A proline, its side chain closed into a rigid ring, sits in a surface loop of our target, a toxin. We start with a 119-residue nanobody modelled against that spot and try changes on the running best. Every structure and outcome here is a prediction, with no measured affinity behind it.

The target: MNYFLHFLCYSNKKHYICNIKREASMKYSELHRKLRKAGCYPTNRVIAGHPEWYSPLTGKYFPTSHHEKQEVASGTLRKIYRDAGL

The starting nanobody: QVQLQESGGGLVQAGGSLRLSCAASGIIGRVLAMAWYRQTPGKQRERIAIIVIDGRTKYVDSVKGRFTISRDDAKNTMYLQMNSLIPEDTAVYYCNLETMSNDIPGDFWGRGTQVTVSS

This is the structural model for those sequences.
Amino acid sequence: MNYFLHFLCYSNKKHYICNIKREASMKYSELHRKLRKAGCYPTNRVIAGHPEWYSPLTGKYFPTSHHEKQEVASGTLRKIYRDAGL
Amino acid sequence: QVQLQESGGGLVQAGGSLRLSCAASGIIGRVLAMAWYRQTPGKQRERIAIIVIDGRTKYVDSVKGRFTISRDDAKNTMYLQMNSLIPEDTAVYYCNLETMSNDIPGDFWGRGTQVTVSS
């Protein structure tokens, strides 16, 4: 249990702080499902040592991870969302 | 076998309007995106509008506010409404379809339709 996140939930109304915790716990498996629903797909190439994905909407290529059970860091998630056009 | 049929091109006066259609047949799998491109002689083909599977759209700046992409999923047809046309819009317009079937992406193109805007 992360006691720092628990404090923020009590300080700022439930929905804001709990959304931050839920976002920080997103795994790559869930991210990949959201990407596919948005029309994105893996290209089967590698970028910066990671699997490359493509967004038809933005025309951008971006890296994700084969480690489907690993959590996506919040900064990484924001960048992927921007590159995917989510 | 996927086939794309563009229609609605032709000659129009500046300030006028045209509506392009792209009917798709023989699709295997899901449609990920449909797009309009245009090309003038000596230049690379440019994507001007796209609509993706979840309905979001994107336009290049030169057509924003004048052109509208839409689709009819039941007919597998997309449209480009082109308003306030200017001579710089003169080009061959191409329909593009991106699909996904059994984890294999597909990329298909129409033959193109000429749009000519006279001054």

Numbering is sequential along each chain. The proline is the target's Pro56, and the site also includes Tyr41, Leu57, a helical stretch from Arg36 to Ala38, and Gly85 and Leu86 at the chain's end.

Checked in silico, V52T/G106S looks like a downgrade. The binder's Val52 rests against the target's Pro56 and Leu57, while the more polar threonine keeps only Leu57. Ser106 makes no lasting contact. The pose shifts, and the binder's Arg56 loses its hydrogen bond to the backbone of target Gly85.

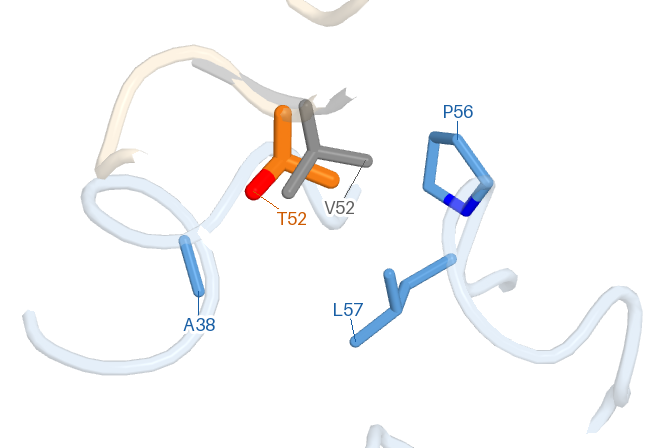
V52T near Ala38, Pro56 and Leu57, with the old side chain gray, the new one orange and the target's residues blue. In every panel, a dashed line is a polar contact in that particular model; the discussion ignores those that don't recur across predictions.

For A33L/E98K, predicted binding decreases. Leu33 reaches the target's Pro56, which alanine only grazed, and Lys98 merely brushes it. The binder's Ile50 and Val52 both lose that proline, so the leucine may be crowding out its neighbors.

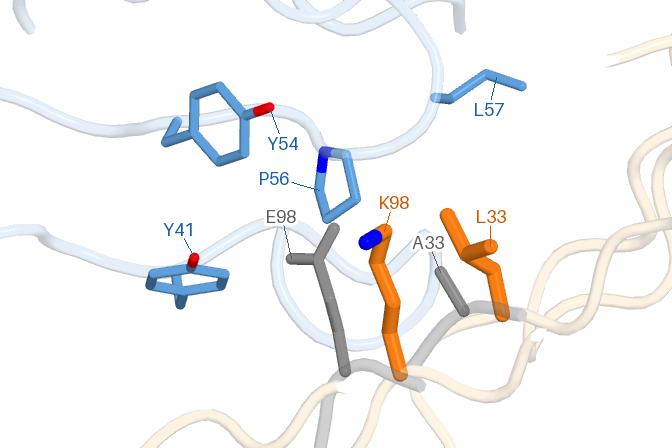
A33L/E98K beside the target's Tyr41, Tyr54, Pro56 and Leu57.

Variant D54N/M100T has lower predicted affinity than the running best. Asn54 settles against target Ala38, the binder's Ala33 meets Pro56, and its Asp103 gains a salt bridge to Arg36. But Thr100 lacks methionine's contact with the target's Tyr41, a loss that may outweigh those gains.

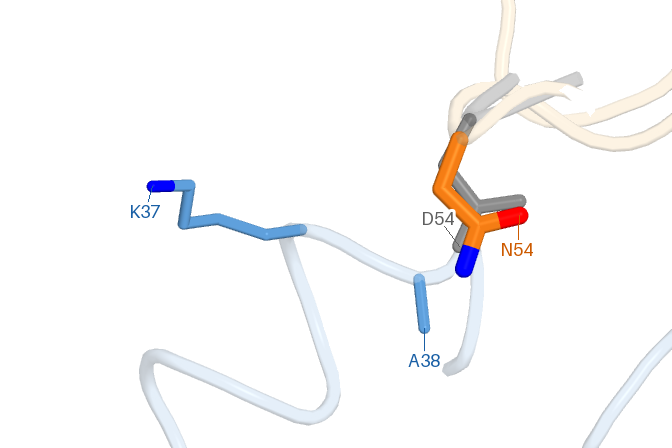
D54N beside the target's Lys37 and Ala38.

With I53Y/R56I, modelled binding worsens sharply. The pair removes both an isoleucine lying against target Ala38 and the arginine that bonds to Gly85. No reliable pose emerges, so we cannot say which matters more.

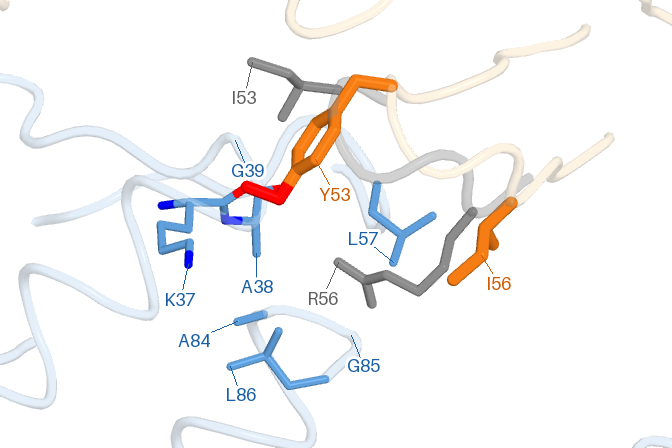
I53Y/R56I with the target's Ala38, Gly85 and nearby residues.

The computed effect of I53F/E98D is a large reduction in binding, again without a trustworthy pose. Asp98 shortens an acid that hardly reached the target. Phe53 is another ring in place of isoleucine, and rings may fit poorly against target Ala38.

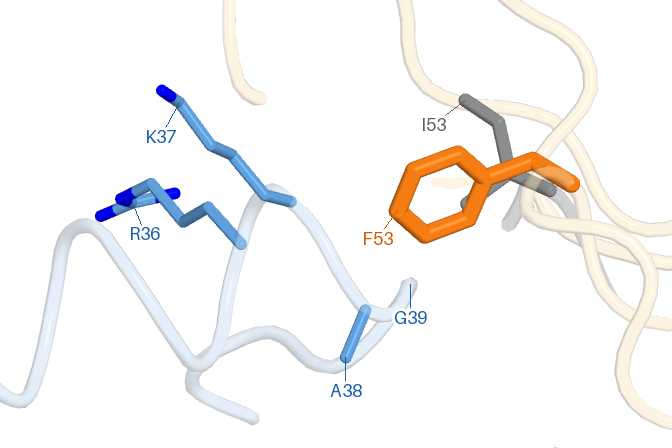
I53F laid onto the earlier pose, by the target's Arg36 through Gly39.

In silico, E98D/D103W looks like a major downgrade. The binder's Glu98 skimmed the target's Tyr41, Tyr54 and Pro56, and its Asp103 had no stable contact. The candidate cannot be placed confidently, and those slight contacts don't explain why.

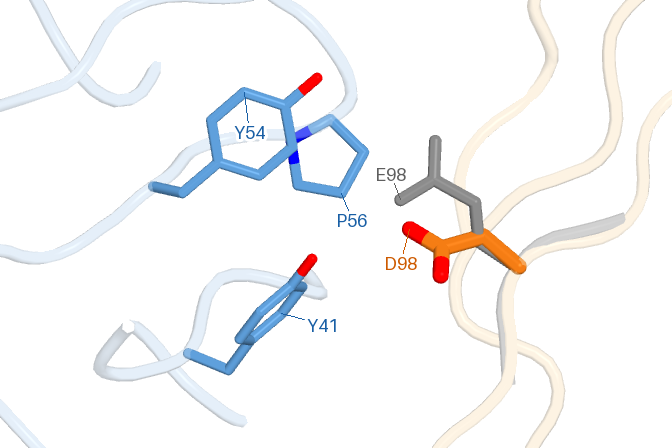
E98D laid onto the earlier pose, near the target's Tyr41, Tyr54 and Pro56.

For A33N/I50Y, predicted binding is about unchanged. The pose, however, is different. Ile50 lay against the target's Pro56 and Leu57, whereas Tyr50 meets Lys60 and Tyr61 and hydrogen-bonds to the latter's backbone. Asn33 just brushes that same tyrosine. The starting design remains the running best.

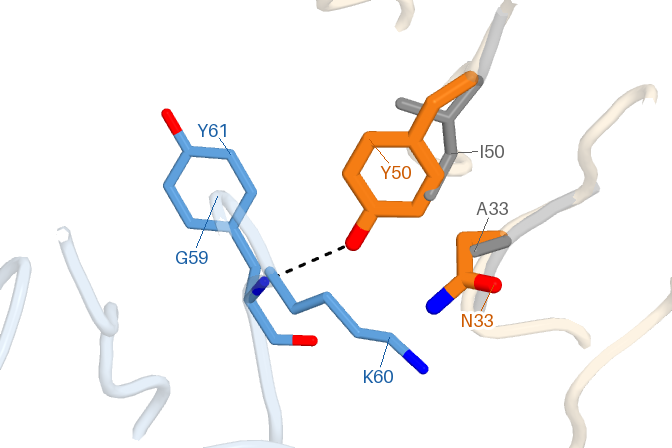
A33N/I50Y by the target's Gly59, Lys60 and Tyr61, with the old binder laid onto the new pose.

Variant M34T/E98L has much higher predicted affinity. Leu98 sits against the target's Pro56, which glutamate scarcely touched, while position 34 has no regular contact before or after. A nonpolar side chain probably suits the proline's hydrocarbon ring better than a charge, though neither change is tested alone. Both carry forward into the new running best.

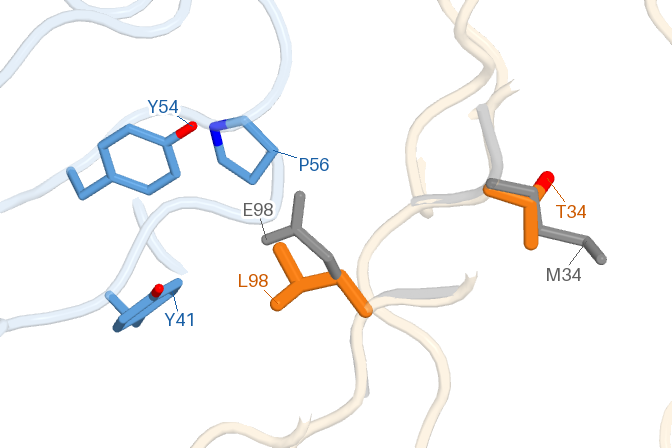
M34T/E98L with the target's Tyr41, Tyr54 and Pro56.

With L98F/P105I, modelled binding worsens greatly. Phe98 gives up the target's Pro56 and only grazes Tyr41, suggesting that shape matters here as well as greasiness. Ile105 keeps its predecessor's contact with Tyr41, but losing a proline may loosen the binder's CDR3 loop.

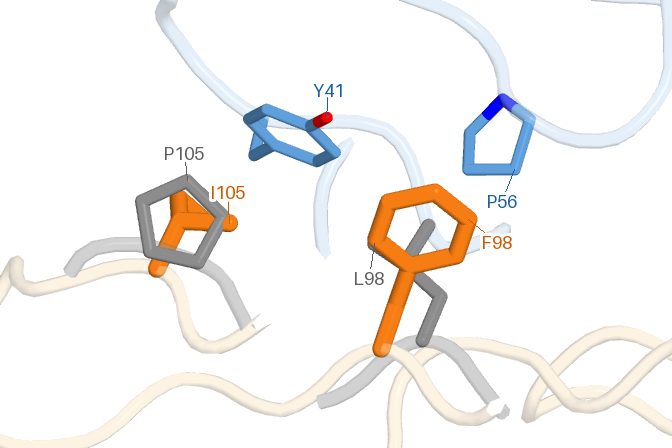
L98F/P105I beside the target's Tyr41 and Pro56.

The predicted effect of D54L/R56M is a steep drop in binding. Position 54 moves from target Ala38 to Lys37, and the binder's Ile53 gains contact with both. Met56 lies against the target's Leu57 and Leu86, but its side chain cannot replace arginine's hydrogen bond to Gly85. The extra nonpolar contact seems a poor trade.

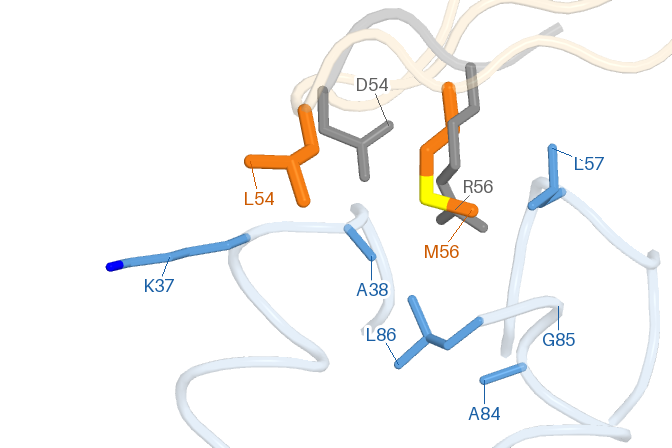
D54L/R56M among the target's Lys37, Ala38, Leu57, Gly85 and Leu86.

Checked computationally, D54I/T57V looks far weaker. Ile54 spreads from target Ala38 onto Lys37 and Leu86, and Val57 loses threonine's faint touch on target Leu57. The pose shifts, giving the binder's Arg30 and Lys58 new hydrogen bonds to the target backbone. The likely cost lies elsewhere: its Leu32 leaves Tyr41, and its Arg47 and Ile50 let go of Pro56.

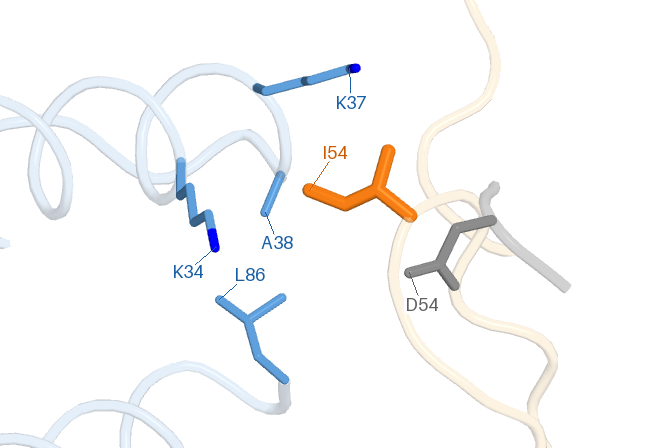
D54I near the target's Lys37, Ala38 and Leu86, with the old binder laid onto the new pose.

For M100S/D103Y, predicted binding falls. Tyr103 leans on the target's Arg36, which aspartate hardly reached, but Ser100 loses Tyr41. Like threonine earlier, serine is probably too short and polar to cover that ring as methionine does.

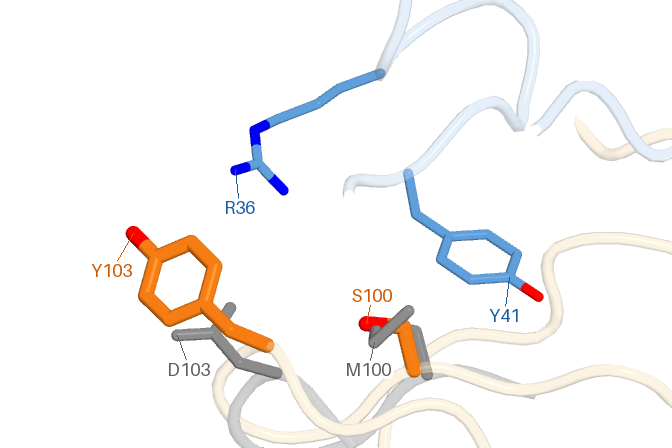
M100S/D103Y beside the target's Arg36 and Tyr41.

Variant R30W/L32F has far lower predicted affinity. Arg30 only skimmed the target's Arg36, while Leu32 rested on Tyr41. Two aromatics may be too bulky for this edge, but there is no dependable pose to check.

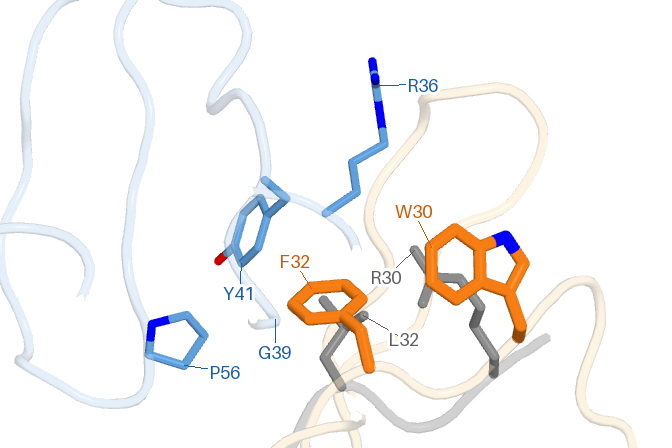
R30W/L32F with the target's Arg36, Gly39, Tyr41 and Pro56.

With I50N/I53Y, computed binding worsens markedly, and no convincing pose appears. Asn50 puts a polar amide where isoleucine covered the target's Pro56 and Leu57. Tyr53 again brings a ring, replacing light contacts along target Arg36 to Gly39. Either could be responsible.

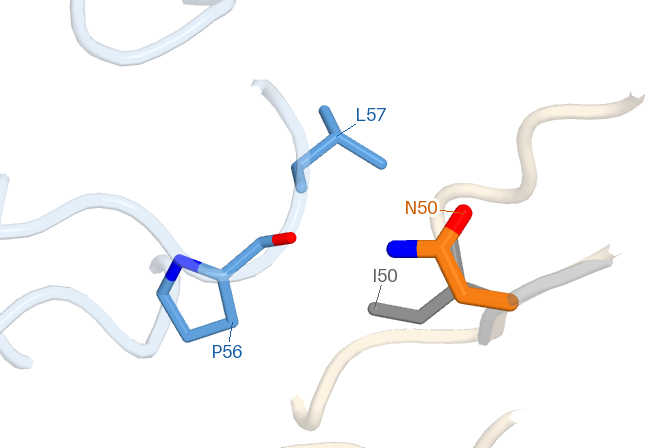
I50N laid onto the earlier pose, by the target's Pro56 and Leu57.

The modelled effect of R30K/R56Y is a large loss of binding. The nanobody takes a different pose, in which Tyr56 abandons target Gly85 to lie against Lys21 and hydrogen-bond to Ser25. Lys30, away from Arg36, ends up near the target's Lys13, where like charges may repel.

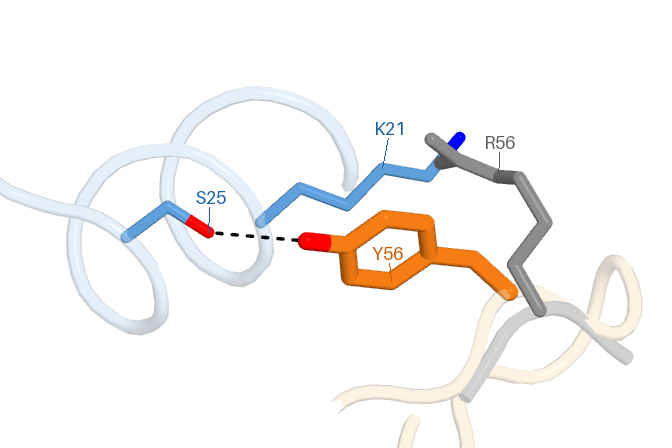
R56Y by the target's Lys21 and Ser25, with the old binder laid onto the new pose.

In silico, R30Q/I50Y looks like a severe downgrade. Gln30 replaces a marginal contact with target Arg36, and Tyr50 replaces the isoleucine on Pro56 and Leu57. The pose is unresolved. Since Tyr50 earlier came with a different pose, it may not fit this one.

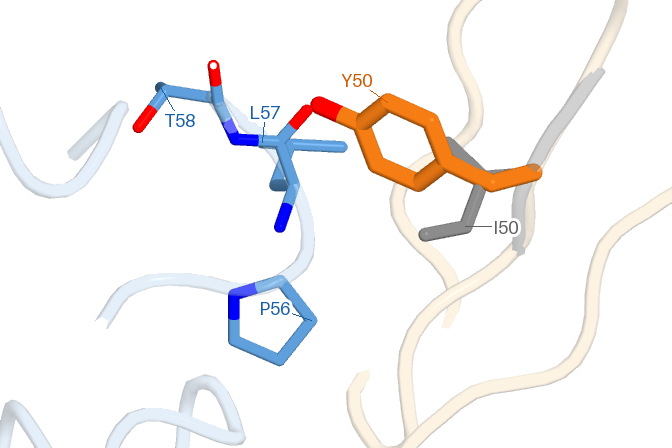
I50Y laid onto the earlier pose, near the target's Pro56, Leu57 and Thr58.

For V52T/G106S, now on the Thr34/Leu98 background, predicted binding increases. Here Val52 contacts only the target's Leu57, which threonine keeps, so there is no Pro56 contact to lose this time. Ser106 still has no steady partner, and the binder's Ile53 regains target Ala38. The contacts explain the gain only partly, but clearly the same pair can fare differently in a new context. Both changes join the running best.

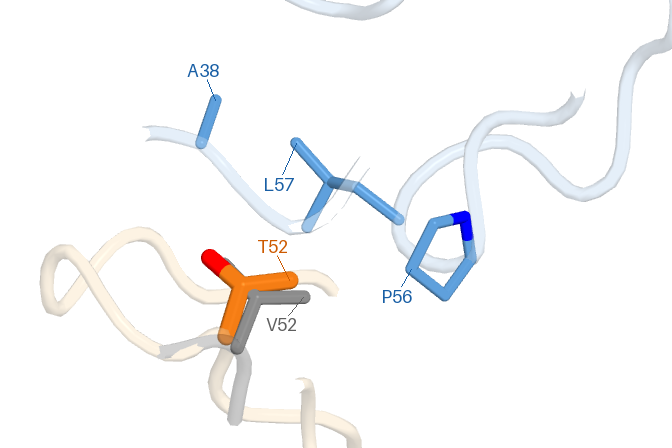
V52T beside the target's Ala38, Pro56 and Leu57.

Variant L32W/T57F has much lower predicted affinity. Leu32 lay against the target's Gly39 and Tyr41. Trp32 keeps Gly39, bonds to its backbone and reaches Arg36, but leaves Tyr41. Phe57, like threonine, only grazes target Leu57. The binder's Ala33, Ile53 and Arg56 lose Pro56, Ala38 and Leu86 respectively, suggesting that the added bulk unseats the interface.

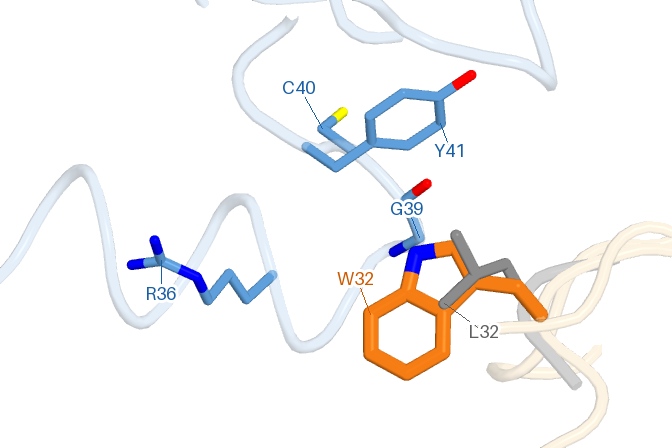
L32W beside the target's Arg36, Gly39, Cys40 and Tyr41.

The best design overall carries M34T/V52T/E98L/G106S. It is predicted to bind far better than the start, with a confidently modelled interface.

Its sequence: QVQLQESGGGLVQAGGSLRLSCAASGIIGRVLATAWYRQTPGKQRERIAIITIDGRTKYVDSVKGRFTISRDDAKNTMYLQMNSLIPEDTAVYYCNLLTMSNDIPSDFWGRGTQVTVSS

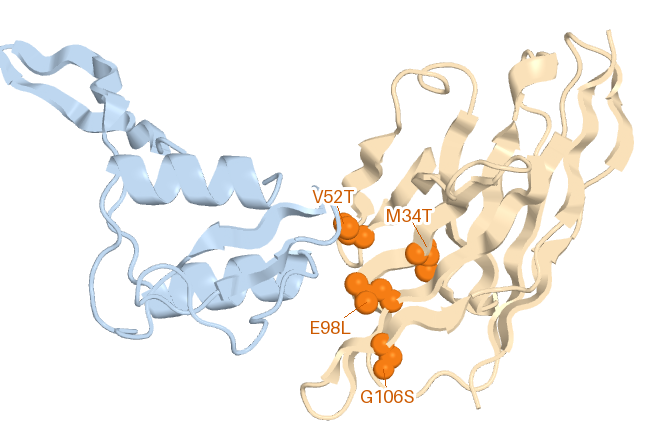
The final complex, with the target pale blue, the binder pale orange and the side chains that differ from the start as orange spheres.

What does this toxin want? The predictions favor modest, nonpolar side chains around its Pro56, supplied by the binder's Ala33, Ile50 and Leu98. The binder's Thr52 and Lys58 help cover neighboring Leu57, and its Arg47 hydrogen-bonds to the backbone of both loop residues. The target's Tyr41 is best served by Leu32, Met100 and Pro105, and its Ala38 by Ile53 and Asp54. Arginine is favored at binder position 56, where it bonds to Gly85 in earlier models and lies against Leu57 and Leu86 in the final one.

The predictions disfavor aromatic rings at binder positions 32, 53 and 98, a charge at 98, short polar residues at 100, and greasy replacements for Asp54. Because the changes all come in pairs, these preferences are inferences. Throughout, new contacts at the rim are not predicted to pay for loosening the hold on the target's Pro56 and Tyr41.